# Reading a nanobody interface, swap by swap

The target is the Activator of Hsp90 ATPase homologue 1/2-like C-terminal domain-containing protein from Alphaproteobacteria: MSQILNLNLEEFYPHPLERVWQALTDPAAISEWLMPCDFQPVVGHKFTIRGNATENWRGFTHCEVLTLEAPTLMEWLWESTDIEEPTRVSFELQSFQGGTKLSLRHTGTTTRKDIESLSSGWPQKLRQLKELLFNLEC

The starting binder is a 117-residue nanobody: QVQLVESGGGLVQAGGSLRLSCAASGIDISRLMVAWYRQDPGKQRALVARIIGKGLIYYDDSVKGRFTISRDNAKNTVHLQMNSLKPEDTAVYYCNAKSRRRGLDYWGQGTQVTVSS

Modelled complex:
């Protein structure tokens, strides 16, 4: 059954905005904090995120870069199911309190299982981004 | 089978330069986190410099402005240009390439750098 996806997350990174932007958009960094994939920071570039299938995910997601406005905004199409329209995820950065605030919005219409997968998955990926930036210096 | 091979170490006078190379085979390191570590006798390995992707670069404070890490993806190689060398830079230098997400963690055998006064 189709349901409305309206996921909004915020995360603080104690790093300069430009460094967080590099980590969000570098193909090697994305393979570390998100998942191994063939991402390139080019509008119109299509890439596929692959992993192990679960009860709530077929094991791959087709994506396309829609917007890339360095150093503050990136948006993707996100297609996790065979039967629903692609959803949209945006990553927005803002300088905040001596570091960087990231606002993630993921919106559209999709399945209950996809919403559950995204709602648990995105917080974990944003923590992995924090870990990547910390491990750069460790 | 994956191998990292360091080269370019040796004996050099203080103020001199060396260029270390870490050549990889069996894996494409362009998507890995690559670092140079040093090891002093009786101590744990210490991070000298790290590169992730094209431009996420870290240097230890003791080498900033003197050392430069760079990536040559066409040769599947990472370099450490070591300028203005000091006797305290004397150590075994190790290349490390890793991916925490993929559970990969490879080390070279090390190359000796000796800086005489």
């Amino acid at each position: 059954m189709s349901q409305i996806l309206n996921l909004n997350l915020e995360e603080f990174y104690p790093h300069p905005l430009e460094r967080v932007w590099q980590a969000l958009t570098d193909p090697a960094a994305i393979s570390e904090w998100l998942m191994p994939c063939d991402f390139q920071p080019v509008v119109g570039h299509k890439f596929t995120i692959r992993g192990n299938a679960t009860e709530n995910w077929r094991g791959f997601t087709h994506c396309e870069v829609l917007t890339l406005e360095a150093p503050t905004l990136m948006e993707w199409l996100w297609e996790s199911t065979d039967i629903e329209e692609p959803t949209r995820v945006s990553f927005e950065l803002q300088s905040f309190q001596g570091g960087t605030k990231l606002s993630l919005r993921h919106t559209g219409t999709t399945t209950r299982k996809d919403i559950e997968s995204l709602s648990s998955g995105w917080p974990q990926k944003l923590r992995q981004l924090k870990e990547l930036l910390f491990n750069l210096e460790c | 089978q994956v191998q990292l091979v360091e080269s370019g170490g040796g004996l050099v006078q203080a103020g001199g330069s060396l260029r270390l190379s870490c050549a990889a085979s069996g894996i494409d390191i362009s998507r890995l986190m690559v670092a140079w570590y040093r090891q002093d006798p009786g101590k744990q390995r210490a991070l000298v410099a790290r590169i992730i992707g094209k431009g996420l670069i870290y240097y230890d404070d003791s080498v900033k402005g003197r050392f430069t890490i760079s990536r040559d993806n066409a040769k599947n190689t990472v370099h450490l240009q070591m300028n203005s060398l000091k006797p305290e830079d004397t150590a075994v230098y190790y290349c490390n390439a890793k991916s925490r997400r993929r559970g990969l963690d490879y080390w070279g055998q090390g190359t000796q750098v000796t800086v005489s006064s």

The site is mostly helical, spanning parts of target residues 19–36 and the C-terminal stretch ending at Cys138. Numbering is sequential along each chain, without an antibody scheme. All structures and binding effects here are computed, not measured. Each variant is compared with the template, the best design so far.

## The CDR loops across the site

Q: What does Ile52Leu + Tyr58Arg do in CDR2?

A: It ranks far worse, with no reliable pose. In the template, Ile52 rests on target Ala29 and Leu136, and Tyr58 on target Leu136 and Glu137. Neither swap can be blamed individually.

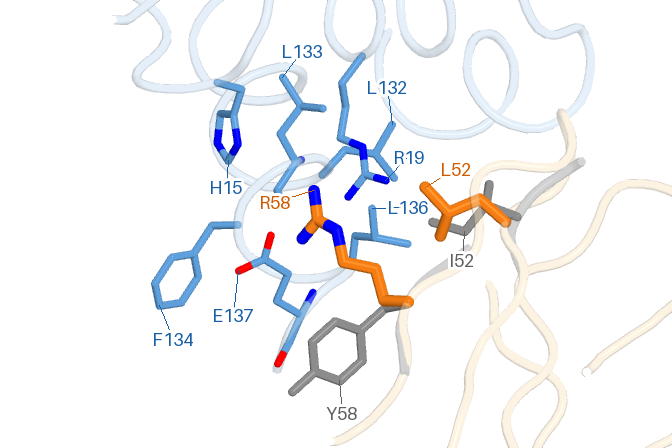
Ile52Leu + Tyr58Arg overlaid on the template pose near target Leu136 and Glu137, with old side chains gray, new ones orange and target residues blue. Dashes in these pictures mark polar contacts in a single prediction; the description keeps to bonds found in a majority of the models.

Q: How does Ile52Lys + Leu56Trp + Tyr58Phe + Arg101Gln fare?

A: It is a much poorer predicted binder and cannot be placed confidently. Lys52 brings charge to a hydrophobic contact, and Trp56 adds bulk where leucine fits against target Arg19, Gln22, Ala23 and Leu136. Either might contribute.

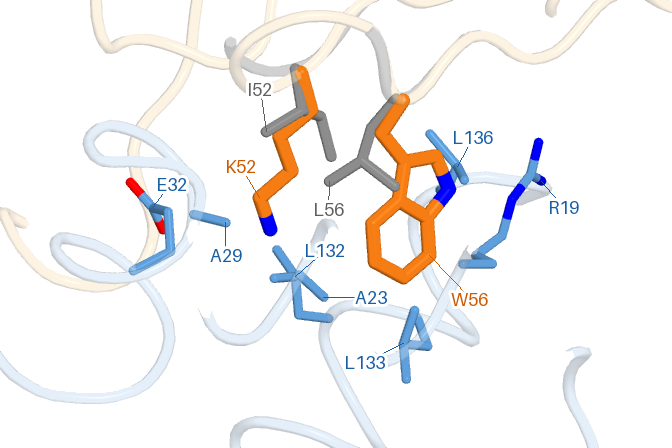
Leu56Trp and Ile52Lys overlaid on the template pose near target Ala23, Ala29 and Leu136.

Q: What about Arg31Gly + Lys54Gly + Arg100Leu + Arg101Pro, spanning all three CDRs?

A: The combination is expected to hurt badly, and its pose is uncertain. Template residues 100 and 101 both hydrogen-bond to target Glu32 through their backbones. Proline lacks a backbone NH, one possible cause among several.

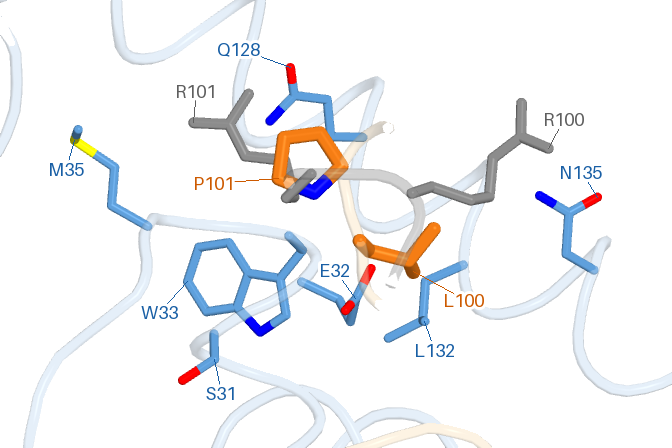
Arg101Pro and Arg100Leu overlaid on the template pose near target Glu32 and Gln128.

## CDR3 and CDR2 beside the acidic residues

Q: What happens with Arg101Ala alone?

A: It ranks better and becomes the template. Arginine hydrogen-bonded to target Gln128 and the backbone of Glu32 and Leu34, but sat near the positive target Lys125. Alanine keeps its own backbone bond to Glu32 and nestles against Glu32 and Pro36. Relieving repulsion may outweigh the lost bonds.

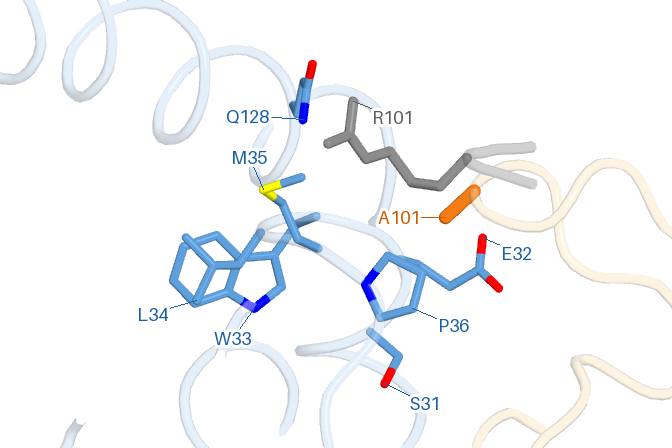
Arg101Ala beside target Glu32, Pro36 and Gln128.

Q: How does Arg31His + Gly55Thr compare?

A: This better predicted binder is the next template. CDR1 position 31 only grazes the target with either residue. Gly55 brushed target Gln22, whereas threonine packs there and bonds to target Asp26 through backbone and side chain. Binder Arg102 also gains a salt bridge to target Glu32. Thr55 looks the likelier contributor, though the swaps are not separated.

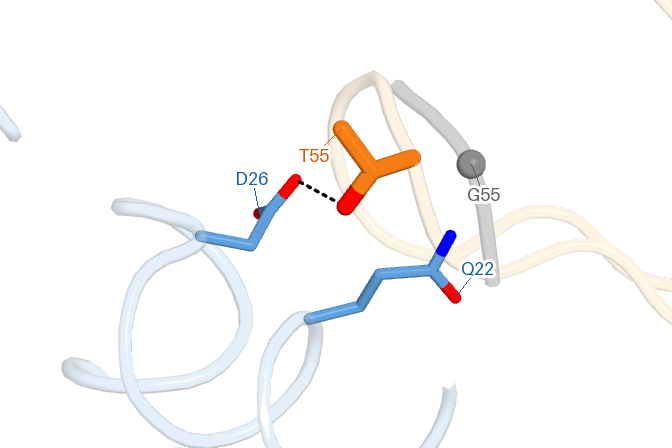
Gly55Thr beside target Gln22 and Asp26.

Q: What does Ala101Gly do?

A: It is expected to hurt, so alanine stays. The backbone bond survives, but packing on target Glu32 and Pro36 disappears, and binder Arg102 leaves Pro36. The methyl group seems to provide useful contact and may steady the loop.

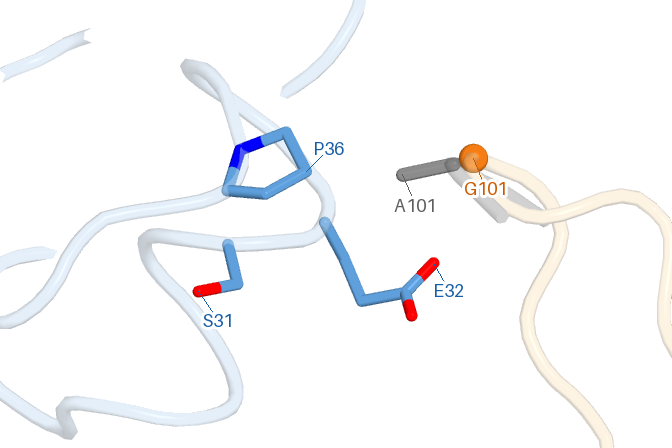
Ala101Gly beside target Ser31, Glu32 and Pro36.

Q: And Arg100Lys?

A: It ranks about the same, leaving the template unchanged. Both positive side chains form a salt bridge with target Glu131, and the backbone bond to target Glu32 persists.

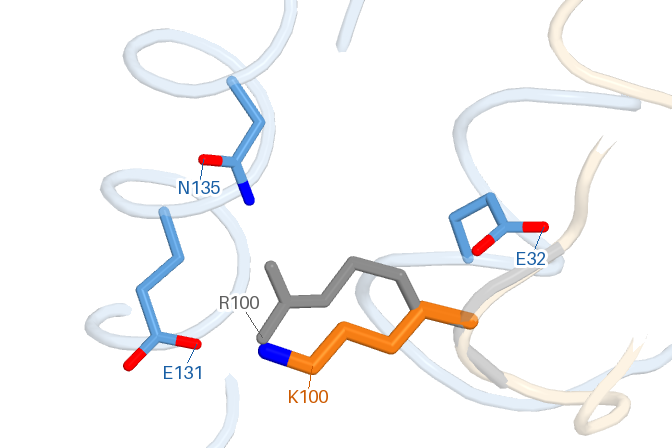
Arg100Lys beside target Glu32, Glu131 and Asn135.

Q: How does Gly53Asn + Thr55Arg + Leu56Thr + Arg102Gln fare?

A: It ranks far worse, without a dependable pose. The swaps remove Thr55's hydroxyl, shrink Leu56, neutralize Arg102 and add a side chain beside target Asp26 and Ala28. Their effects cannot be untangled here.

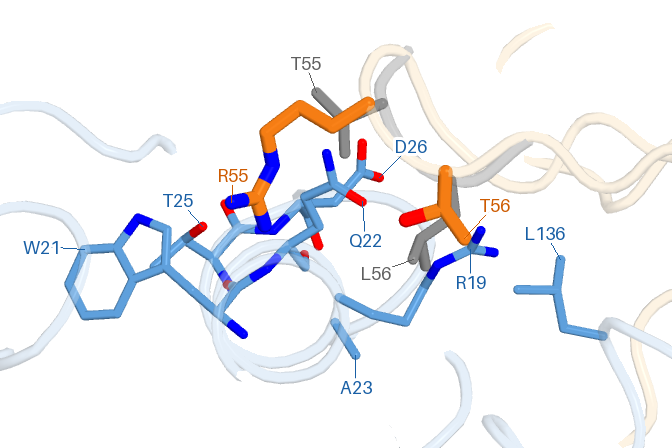
Leu56Thr and Thr55Arg overlaid on the template pose near target Gln22, Asp26 and Leu136.

Q: What follows from Ile52Trp + Lys54His?

A: Predicted binding is much poorer, and placement is uncertain. Ile52 fits among target Ala29, Leu132 and Leu136, where tryptophan may be too large. Lys54 bonds to target Asp26 through its backbone, but His54 could still share the blame.

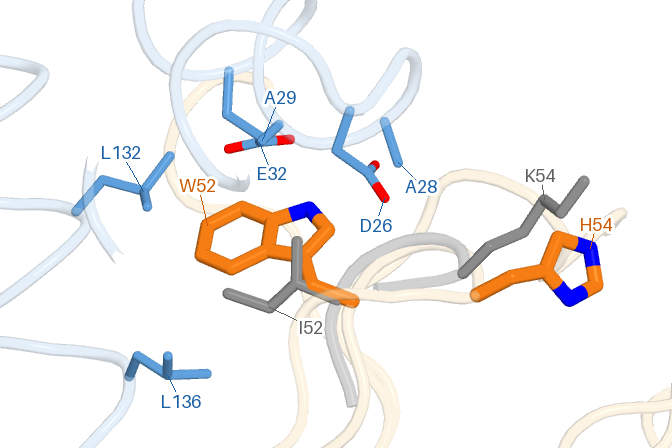
Ile52Trp + Lys54His near target Asp26, Ala29, Leu132 and Leu136.

## CDR3 around target Glu32

Q: What does Ser99Ala + Arg100Leu do?

A: It makes little predicted difference and is not kept. Ala99 loses serine's hydrogen bond to target Glu32, while Leu100 trades the Glu131 salt bridge for packing on target Leu132 and Asn135. Binder Met33 shifts toward that same pair, and binder Arg102 loses its contacts. Gains and losses apparently balance.

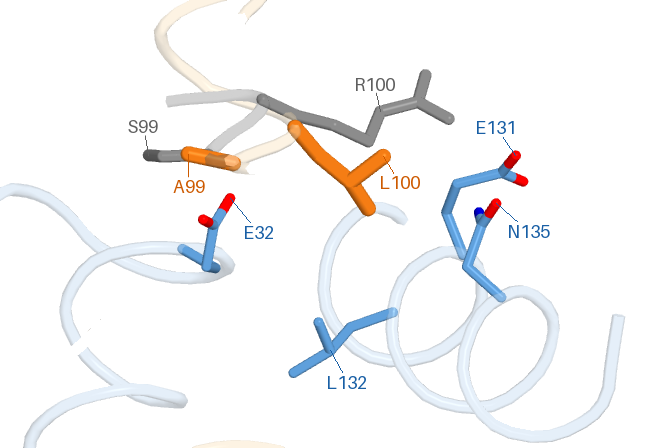
Ser99Ala + Arg100Leu near target Glu32, Glu131, Leu132 and Asn135.

Q: How does Gly53Asn + Arg100Lys compare?

A: It ranks far worse, with no trustworthy pose. Lys100 alone was neutral, which points to Asn53. Glycine lies just beside target Asp26 and Ala28, so a side chain may crowd them or distort CDR2.

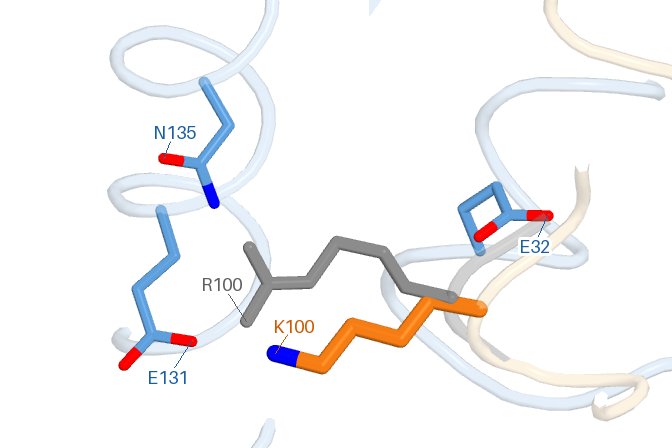
Arg100Lys, one of this variant's swaps, near target Glu32, Glu131 and Asn135.

Q: What about Ser99Thr?

A: It is a poorer predicted binder, so serine remains. The hydrogen bond to target Glu32 holds, but binder Ala101 stops packing there, and Arg102 loses both its salt bridge and its contact with target Pro36. The extra methyl may displace the loop.

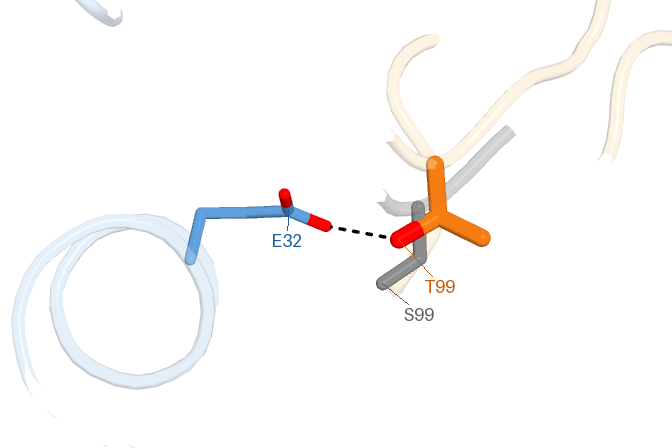
Ser99Thr beside target Glu32.

## CDR2 against the helices

Q: What does Ser30Gly + Ile52Leu + Ile57Leu + Arg100Phe do?

A: It is expected to help, and all four swaps enter the template. Leu52 keeps isoleucine's contacts and also reaches target Ala28 and Glu32. Position 30 makes no steady contact, and Leu57 retains the backbone bond to target Arg19. Phe100 keeps its backbone bond but gives up the Glu131 salt bridge, and Arg102's bridge also goes. Broader packing by Leu52 is a plausible but unisolated explanation.

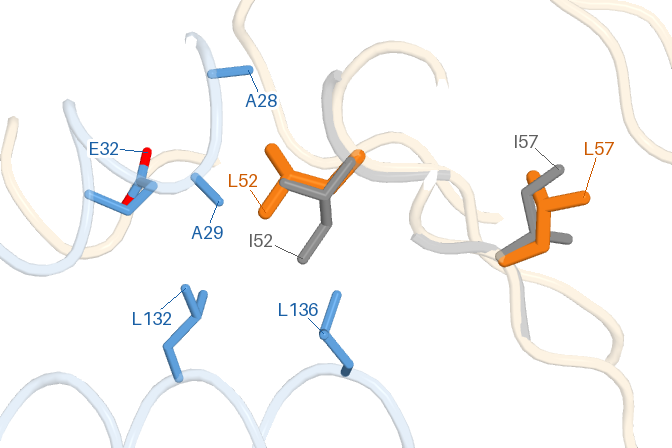
Ile52Leu and Ile57Leu, with target Ala28, Ala29, Glu32, Leu132 and Leu136.

Q: How does Thr55Ile fare?

A: It ranks worse, so threonine stays. Isoleucine still packs on target Gln22 but loses both hydrogen bonds to target Asp26. Since both side chains are beta-branched, the hydroxyl probably makes the difference.

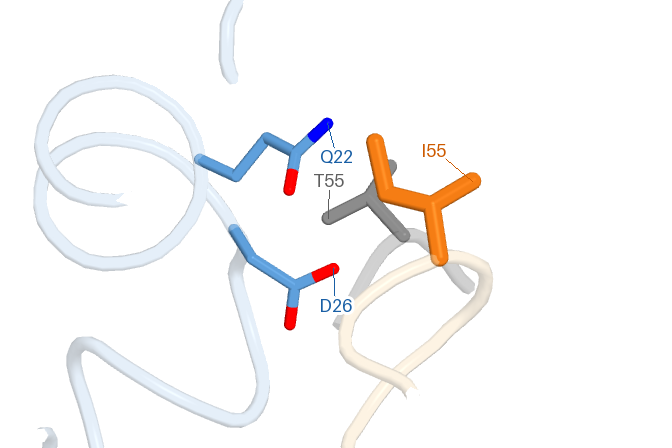
Thr55Ile beside target Gln22 and Asp26.

Q: And His31Gln + Leu52Ile + Tyr58Gln + Ala101Thr?

A: It is expected to hurt considerably and is dropped. Gln31 remains peripheral, Ile52 loses target Glu32, and Thr101 exchanges its backbone bond to Glu32 for a bond to target Ser31's backbone. Gln58 gains bonds to the backbone of target Asn135 and Leu136, but binder Arg50 loses its bond to Leu136, and framework Leu47 leaves target Glu137 and Cys138. The new bonds apparently fail to compensate.

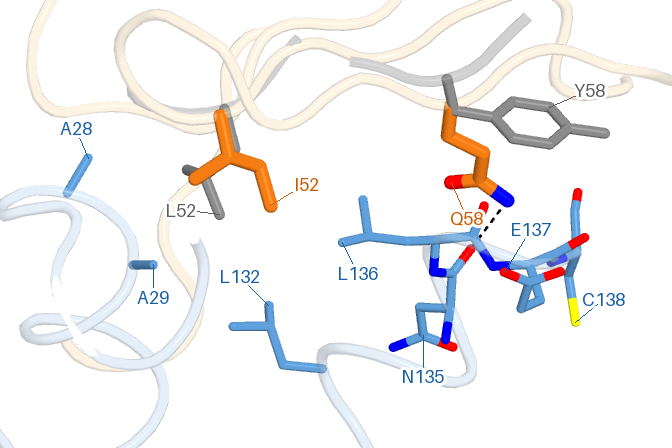
Leu52Ile and Tyr58Gln near target Ala29, Asn135, Leu136 and Glu137.

## The whole interface

The best design carries Ser30Gly + Arg31His + Ile52Leu + Gly55Thr + Ile57Leu + Arg100Phe + Arg101Ala. It ranks far better than the start, with a confidently predicted interface.

Its sequence is: QVQLVESGGGLVQAGGSLRLSCAASGIDIGHLMVAWYRQDPGKQRALVARILGKTLLYYDDSVKGRFTISRDNAKNTVHLQMNSLKPEDTAVYYCNAKSFARGLDYWGQGTQVTVSS

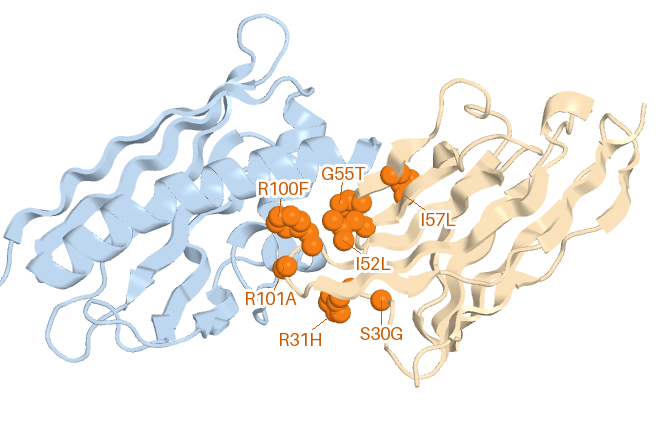
The final complex, with the target pale blue, the binder pale orange and changed side chains as orange spheres.

The predictions favor an interface led by CDR2: medium-sized aliphatic side chains at binder positions 52 and 56 around target Leu136, glycine at 53, and threonine at 55 for target Asp26. Arg50, never varied, bonds to the target's C-terminal backbone, while Leu47 and Tyr58 pack nearby. In CDR3, small Ser99 and Ala101 suit target Glu32, and position 100 tolerates charged or hydrophobic residues.

The predictions disfavor arginine or glycine at 101, threonine at 99, isoleucine at 55 and probably asparagine at 53. Charge or bulk at 52 and replacements for Tyr58 also look risky, though they appear only in combinations.